# Designing a minibinder for Ribonuclease HI

This site on Ribonuclease HI from Enterobacterales poses a mixed chemical problem. Its strands and neighbouring helices present backbone groups, greasy side chains and charges close together. A binder has to cover the hydrophobic parts while replacing the hydrogen bonds that buried polar groups would otherwise make with water.

Target sequence: MNRVTVYATGSCSTQTREGRSRVLIEQDGLKTVAQFTYQNTTAKRCVIQGLIDGVSQLQDACHVTLVTSTPLALEKARHGEGPNRDLIEALLGLLARKGCKHEFNFWEGRGQELNQLFSRFQR

Starting minibinder, 71 residues: QPLPPHPTGATIILEYPDGSLGTVSFPAEPGVDGAKIFKLLQEERKQPPSEAGLRRLKRSLRELQREARKQ

Predicted complex (target, then binder):
């Protein structure tokens, strides 16, 4: 089973409620960055939506490492609780439908490190 | 079961084997298969980087979005 790493960040303007996610997909030493926009959301939801939208691009069943700096410490959501459970359930369902195995790797407190992965893709 | 919100726009930055970057932006449409998008990206990066290649990629992405709207 091929191995893929998906890194995700998210942000949201409190004024406009416009959200953004940035997703870096690394496979076979090559990187693809995707940036998505959303409406009426939050920064934490954008991180999870970024993971969903990134995983949706995987073609084959693979072992996916999902990396964020916000622990999906919405652990409540992983146990069917909390305001973001809908997105976590969608992410897990998508991974299952694609036949992927997965693991989470939380870079807690390391948001600047994660952002630095995207620095050369600022266009 | 309610679906998560759909993104309103997407920008993709792909890395070619020589380390150079190509960028495409497009509106995100419901129903577009992300795996088909990624397949087009992988095929593009097999070619030497060129503006003509990126224009062809943009056209192909727009065609996928049009097909998704017709369902």

All structures and binding effects here are computed, not measured. Each variant is compared with the baseline, the best design so far, and every change is made in the binder.

## I13A

Is binding impaired by I13A?

Prediction: Yes, severely.

In the binder's first strand, I13 pairs its backbone with target V33 and rests its side chain against V33 and F121. With alanine, no reliable bound arrangement emerges. Alanine can form the same backbone bonds, so the missing hydrophobic bulk is the likely cause.

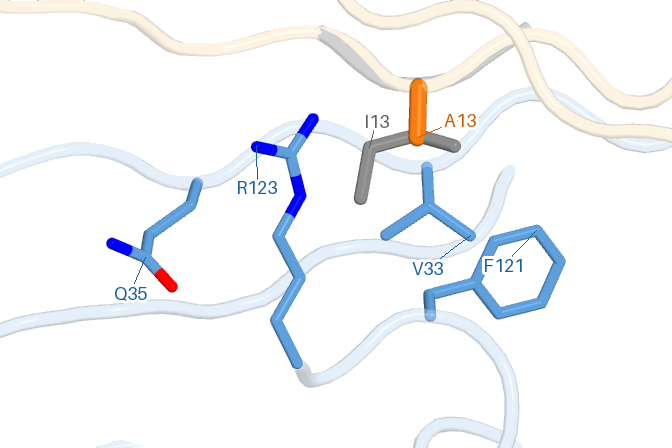
I13A beside target V33, Q35, F121 and R123, with the old side chain gray, the new one orange and target residues blue. Here and below, any dashes link polar atoms that lie close in one sampled model; the text follows the consensus of the predictions, so the two can differ.

## I13M+L21E

Is I13M+L21E expected to increase affinity for the target?

Prediction: No; a large decrease is expected.

Binder L21, in the second strand, lies against target R120 and F121, sharing the latter with binder I13. This variant also cannot be placed confidently. A flexible methionine and a charged glutamate may cover the aromatic ring poorly, though their effects cannot be separated.

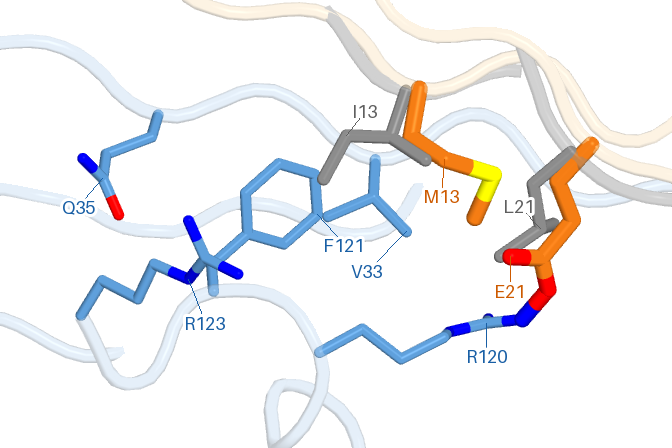
I13M+L21E near target V33, Q35, R120, F121 and R123.

## G19W

Does G19W tend to improve or spoil binding?

Prediction: It tends to spoil it badly.

The backbone of binder G19, in the second strand, hydrogen-bonds to target R120. Tryptophan leaves the complex without a dependable structure. Its large ring may not fit, or the chain may need a shape that glycine adopts more easily.

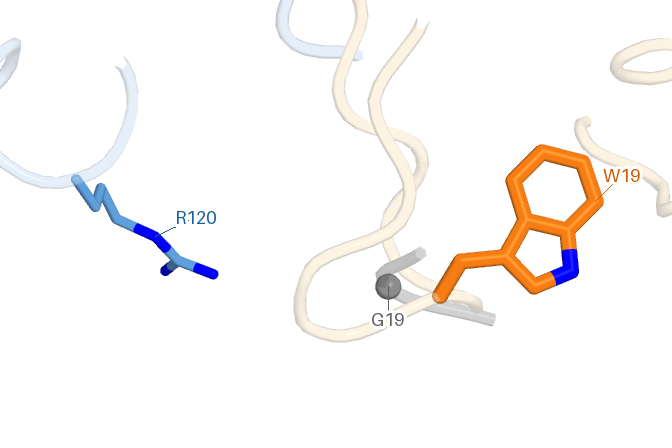
G19W next to target R120.

## L21M

Does L21M leave binding unchanged?

Prediction: No, binding goes down.

Methionine still touches target R120 and F121, but binder E15 loses a hydrogen bond to the backbone of target K31. Branched leucine may hold this region in place better than a more flexible chain. The starting design remains the baseline.

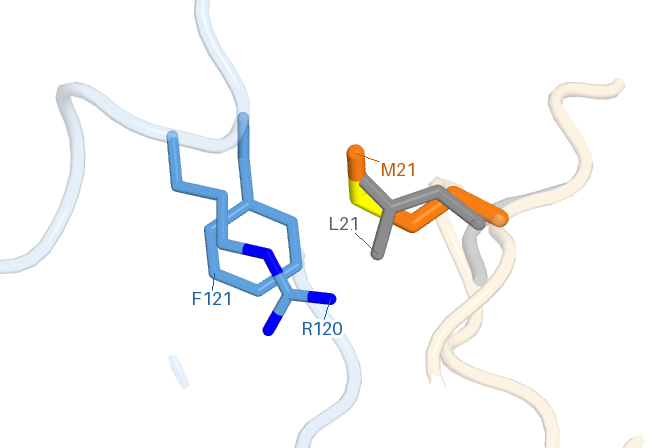
L21M with target R120 and F121.

## P5D+R45Q

Would you keep the P5D+R45Q variant or drop it?

Prediction: Keep it; binding improves.

Binder loop residue P5 makes a backbone hydrogen bond to target Q49. Aspartate retains it, lies against Q49, and adds a hydrogen bond to target T41 and a salt bridge to target R45. At the binder's own position 45, in the first helix, glutamine preserves arginine's contacts with target L30, K31 and T32.

Elsewhere, binder Q42 and K46 gain contacts with target Q27 and L30, while binder E15 and A35 lose some of theirs. Either change could supply the benefit, and both enter the baseline.

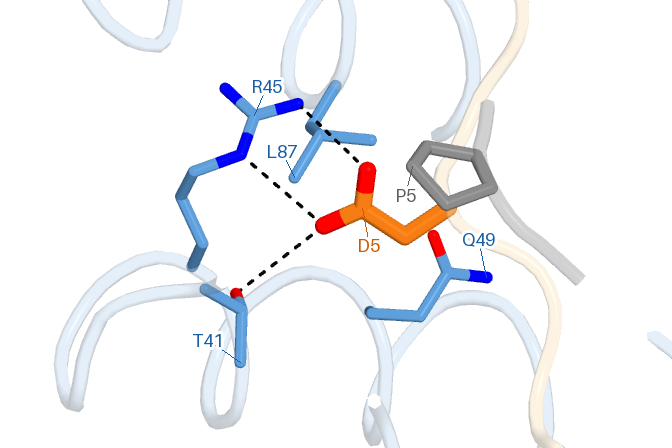
P5D among target T41, R45, Q49 and L87.

## A35I+F38Y

Is binding impaired by A35I+F38Y?

Prediction: Yes, it is impaired.

In the binder's first helix, F38 nestles against target I25, T32 and Q57. Tyrosine instead hydrogen-bonds to target Q27 and leans on Q27 and Q59, while binder position 35 only grazes the target with either side chain. Binder I12 and Q42 also lose their contacts with target A34 and Q27. The hydroxyl may draw the ring out of place, but the bulkier isoleucine could contribute too.

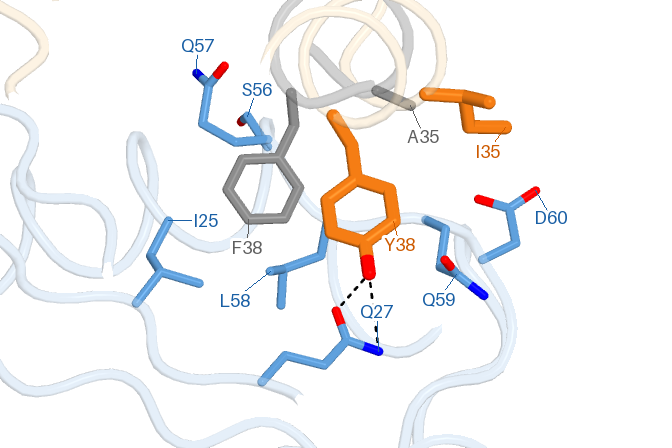
A35I+F38Y near target I25, Q27 and S56 through D60.

## I12F

Is I12F expected to increase the binder's affinity?

Prediction: Yes, an increase is expected.

Binder I12, in the first strand, touches target A34. Phenylalanine keeps that contact and also reaches target Q57, while binder P7 settles against target D53. The larger ring probably fills the space between the target's strand and helix more fully. I12F joins the baseline.

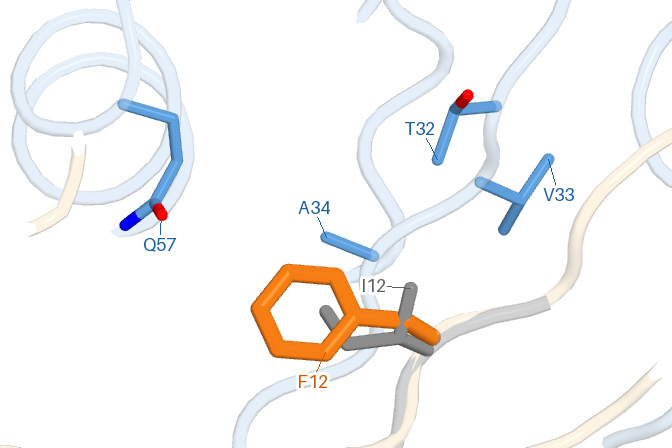
I12F beside target T32, V33, A34 and Q57.

## L14F+F38R

Does L14F+F38R tend to help binding or spoil it?

Prediction: It seems to do neither.

Binder strand position 14 only brushes target K31 and T32, before and after. Arginine at 38 still lies against target I25 and Q57, and it hydrogen-bonds to Q27 and T32. Those bonds may offset the packing lost at binder P7 and E15. The baseline stays as it is.

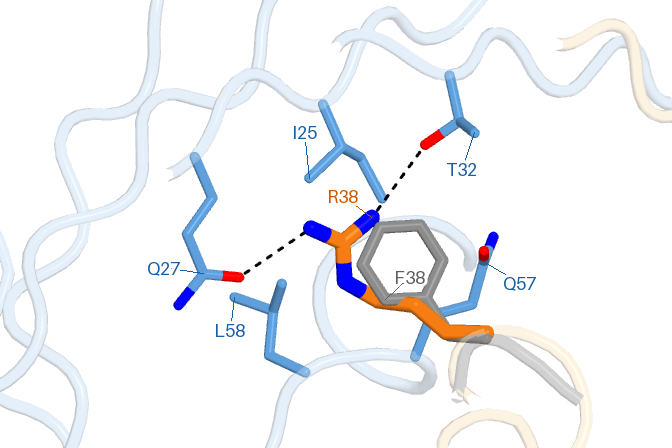
F38R with target I25, Q27, T32, Q57 and L58.

## G9R+L61I

Does G9R+L61I leave binding unchanged?

Prediction: No, binding goes up.

Binder position 9, in the first strand, makes the same backbone hydrogen bonds to target T37 with either residue. Position 61, in the binder's second helix, has no lasting target contact in either form. The contacts do not explain the gain, and both changes are carried forward.

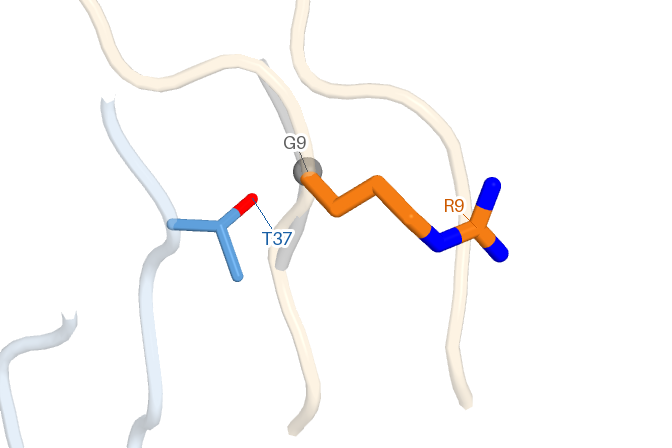
G9R next to target T37.

## E15R+L21K

Would you keep E15R+L21K or drop it?

Prediction: Drop it; binding suffers.

Binder E15, in the first strand, pairs with the backbone of target K31 and forms a salt bridge with target R120. Arginine trades these for contacts with target F121, while lysine at 21 shifts from target R120 and F121 to Q122 and R123. Binder G19 loses its bond to R120 as well. Charge repulsion from that target arginine is a plausible cause.

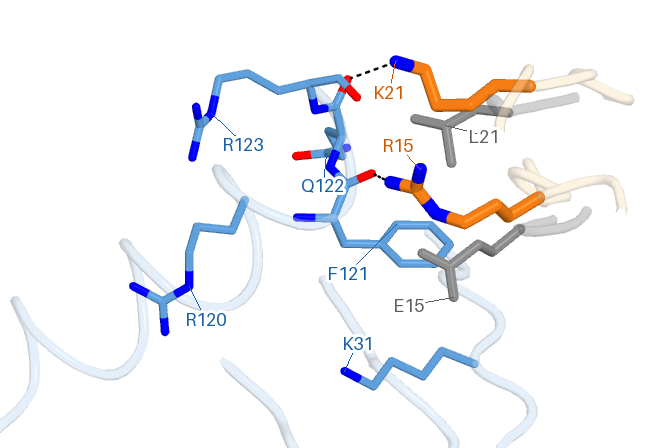
E15R+L21K near target K31 and R120 through R123.

## R62E

Is binding impaired by R62E?

Prediction: No, it's preserved.

Neither residue makes steady contact with the target from this spot in the binder's second helix, which probably explains why a charge reversal is tolerated. The change is not retained.

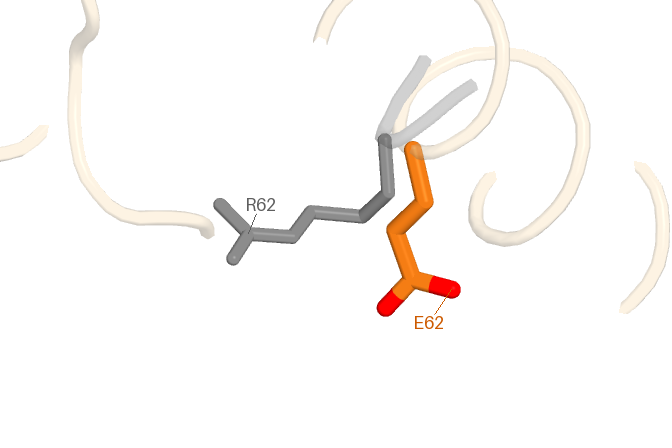
R62E, with no target residue close enough to be drawn.

## D5T

Is D5T expected to raise affinity?

Prediction: No; little change is expected.

In the current baseline, binder D5 holds only its backbone hydrogen bond to target Q49, and threonine merely skims target Y38 and Q49. The earlier salt bridge has not persisted, suggesting that this loop position is a weak anchor. D5 stays.

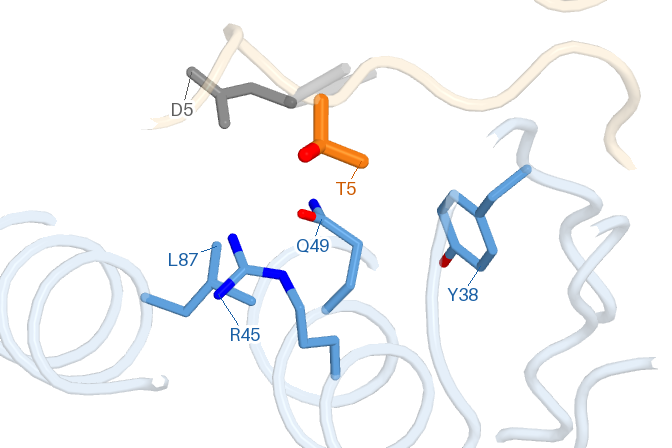
D5T among target Y38, R45, Q49 and L87.

## F12N+F38Q

Does F12N+F38Q tend to improve or spoil binding?

Prediction: Apparently neither.

Asparagine at 12 gives up close packing with target A34 and Q57. Glutamine at 38 leaves target I25 but still touches Q57 and hydrogen-bonds to T32. Binder A35 and L41 gain contacts with target S56 and T32, while binder Q45 and K46 each give up a contact. These exchanges may roughly balance, and the baseline keeps both phenylalanines.

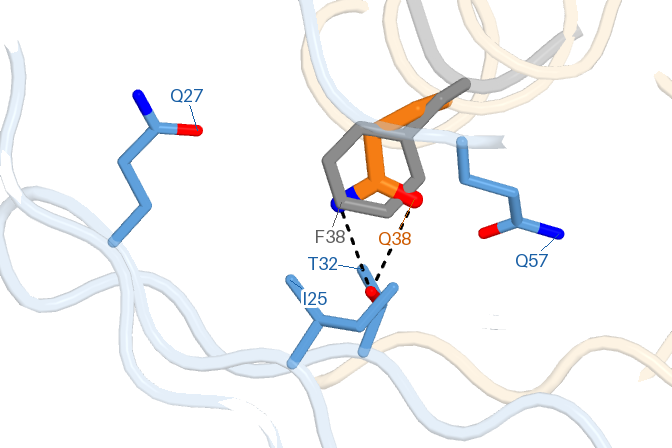
F38Q beside target I25, Q27, T32 and Q57.

## T8K

Does T8K leave binding unchanged?

Prediction: Yes, essentially unchanged.

Binder T8, in the first strand, bonds to target T37 through both backbone and side chain. Lysine keeps the backbone pairing and swaps the side-chain bonds for contact with target Q39. The backbone may be what matters most here. T8 remains.

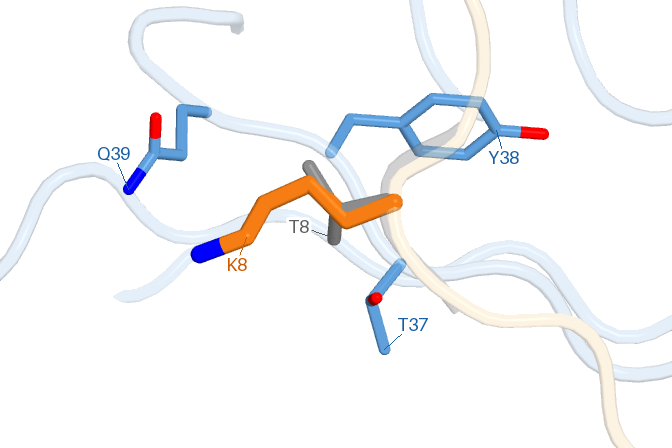
T8K with target T37, Y38 and Q39.

## E15W

Would you keep the E15W variant or drop it?

Prediction: Drop it; binding suffers greatly.

Tryptophan rests on target F121 but forfeits glutamate's backbone pairing with target K31 and its salt bridge to R120. Binder Q45 and K46 also lose touch with target L30. The new aromatic contact seems a poor substitute for those polar links.

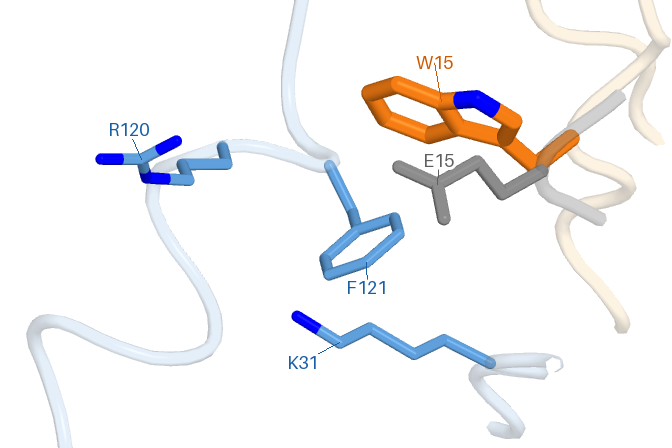
E15W near target K31, R120 and F121.

## L41V

Is binding impaired by L41V?

Prediction: Not at all; it's enhanced.

Position 41, in the binder's first helix, only grazes target T32 as either leucine or valine. However, binder A35 regains its backbone hydrogen bond with target S56, so the smaller side chain may let the helix sit better. L41V joins the baseline.

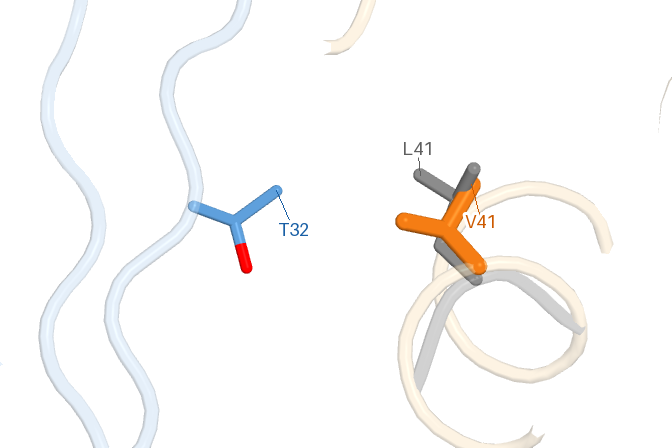
L41V next to target T32.

## The final design

The best design carries P5D+G9R+I12F+L41V+R45Q+L61I. It is predicted to bind far better than the start, and its interface is modelled with confidence.

Final sequence: QPLPDHPTRATFILEYPDGSLGTVSFPAEPGVDGAKIFKLVQEEQKQPPSEAGLRRLKRSIRELQREARKQ

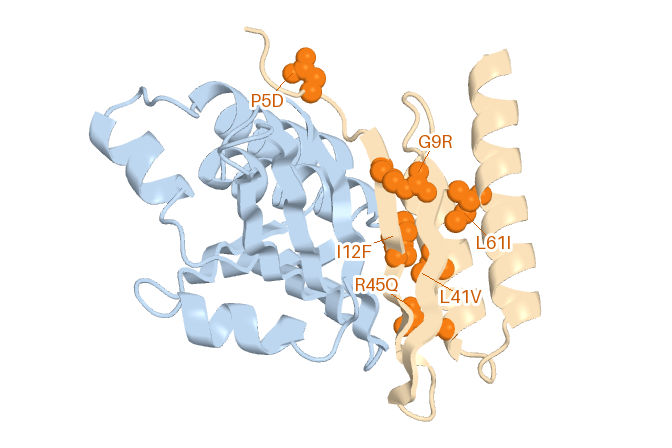
The final complex, with the target pale blue, the binder pale orange and side chains that differ from the start as orange spheres.

## What this target wants from a binder

The predictions favor a binder strand, spanning positions 8 to 15, that pairs its backbone with target T37, Q35, V33 and K31. Around target R120 and F121, they favor branched hydrophobic residues at binder positions 13 and 21, glutamate at 15 and glycine at 19. The changes to avoid there are shrinking I13, swapping L21 for methionine, placing tryptophan at 15 or 19, and making 15 and 21 both positive.

The binder's first helix supplies another contact surface, with F38 against target I25, T32 and Q57, and binder Q42, Q45 and K46 around target L30. Position 38 accepts arginine or glutamine in the combinations tried, whereas tyrosine paired with A35I is disfavored. Nearby, the predictions favor phenylalanine over isoleucine at binder position 12, where the ring spans target A34 and Q57, and compact valine over leucine at binder position 41.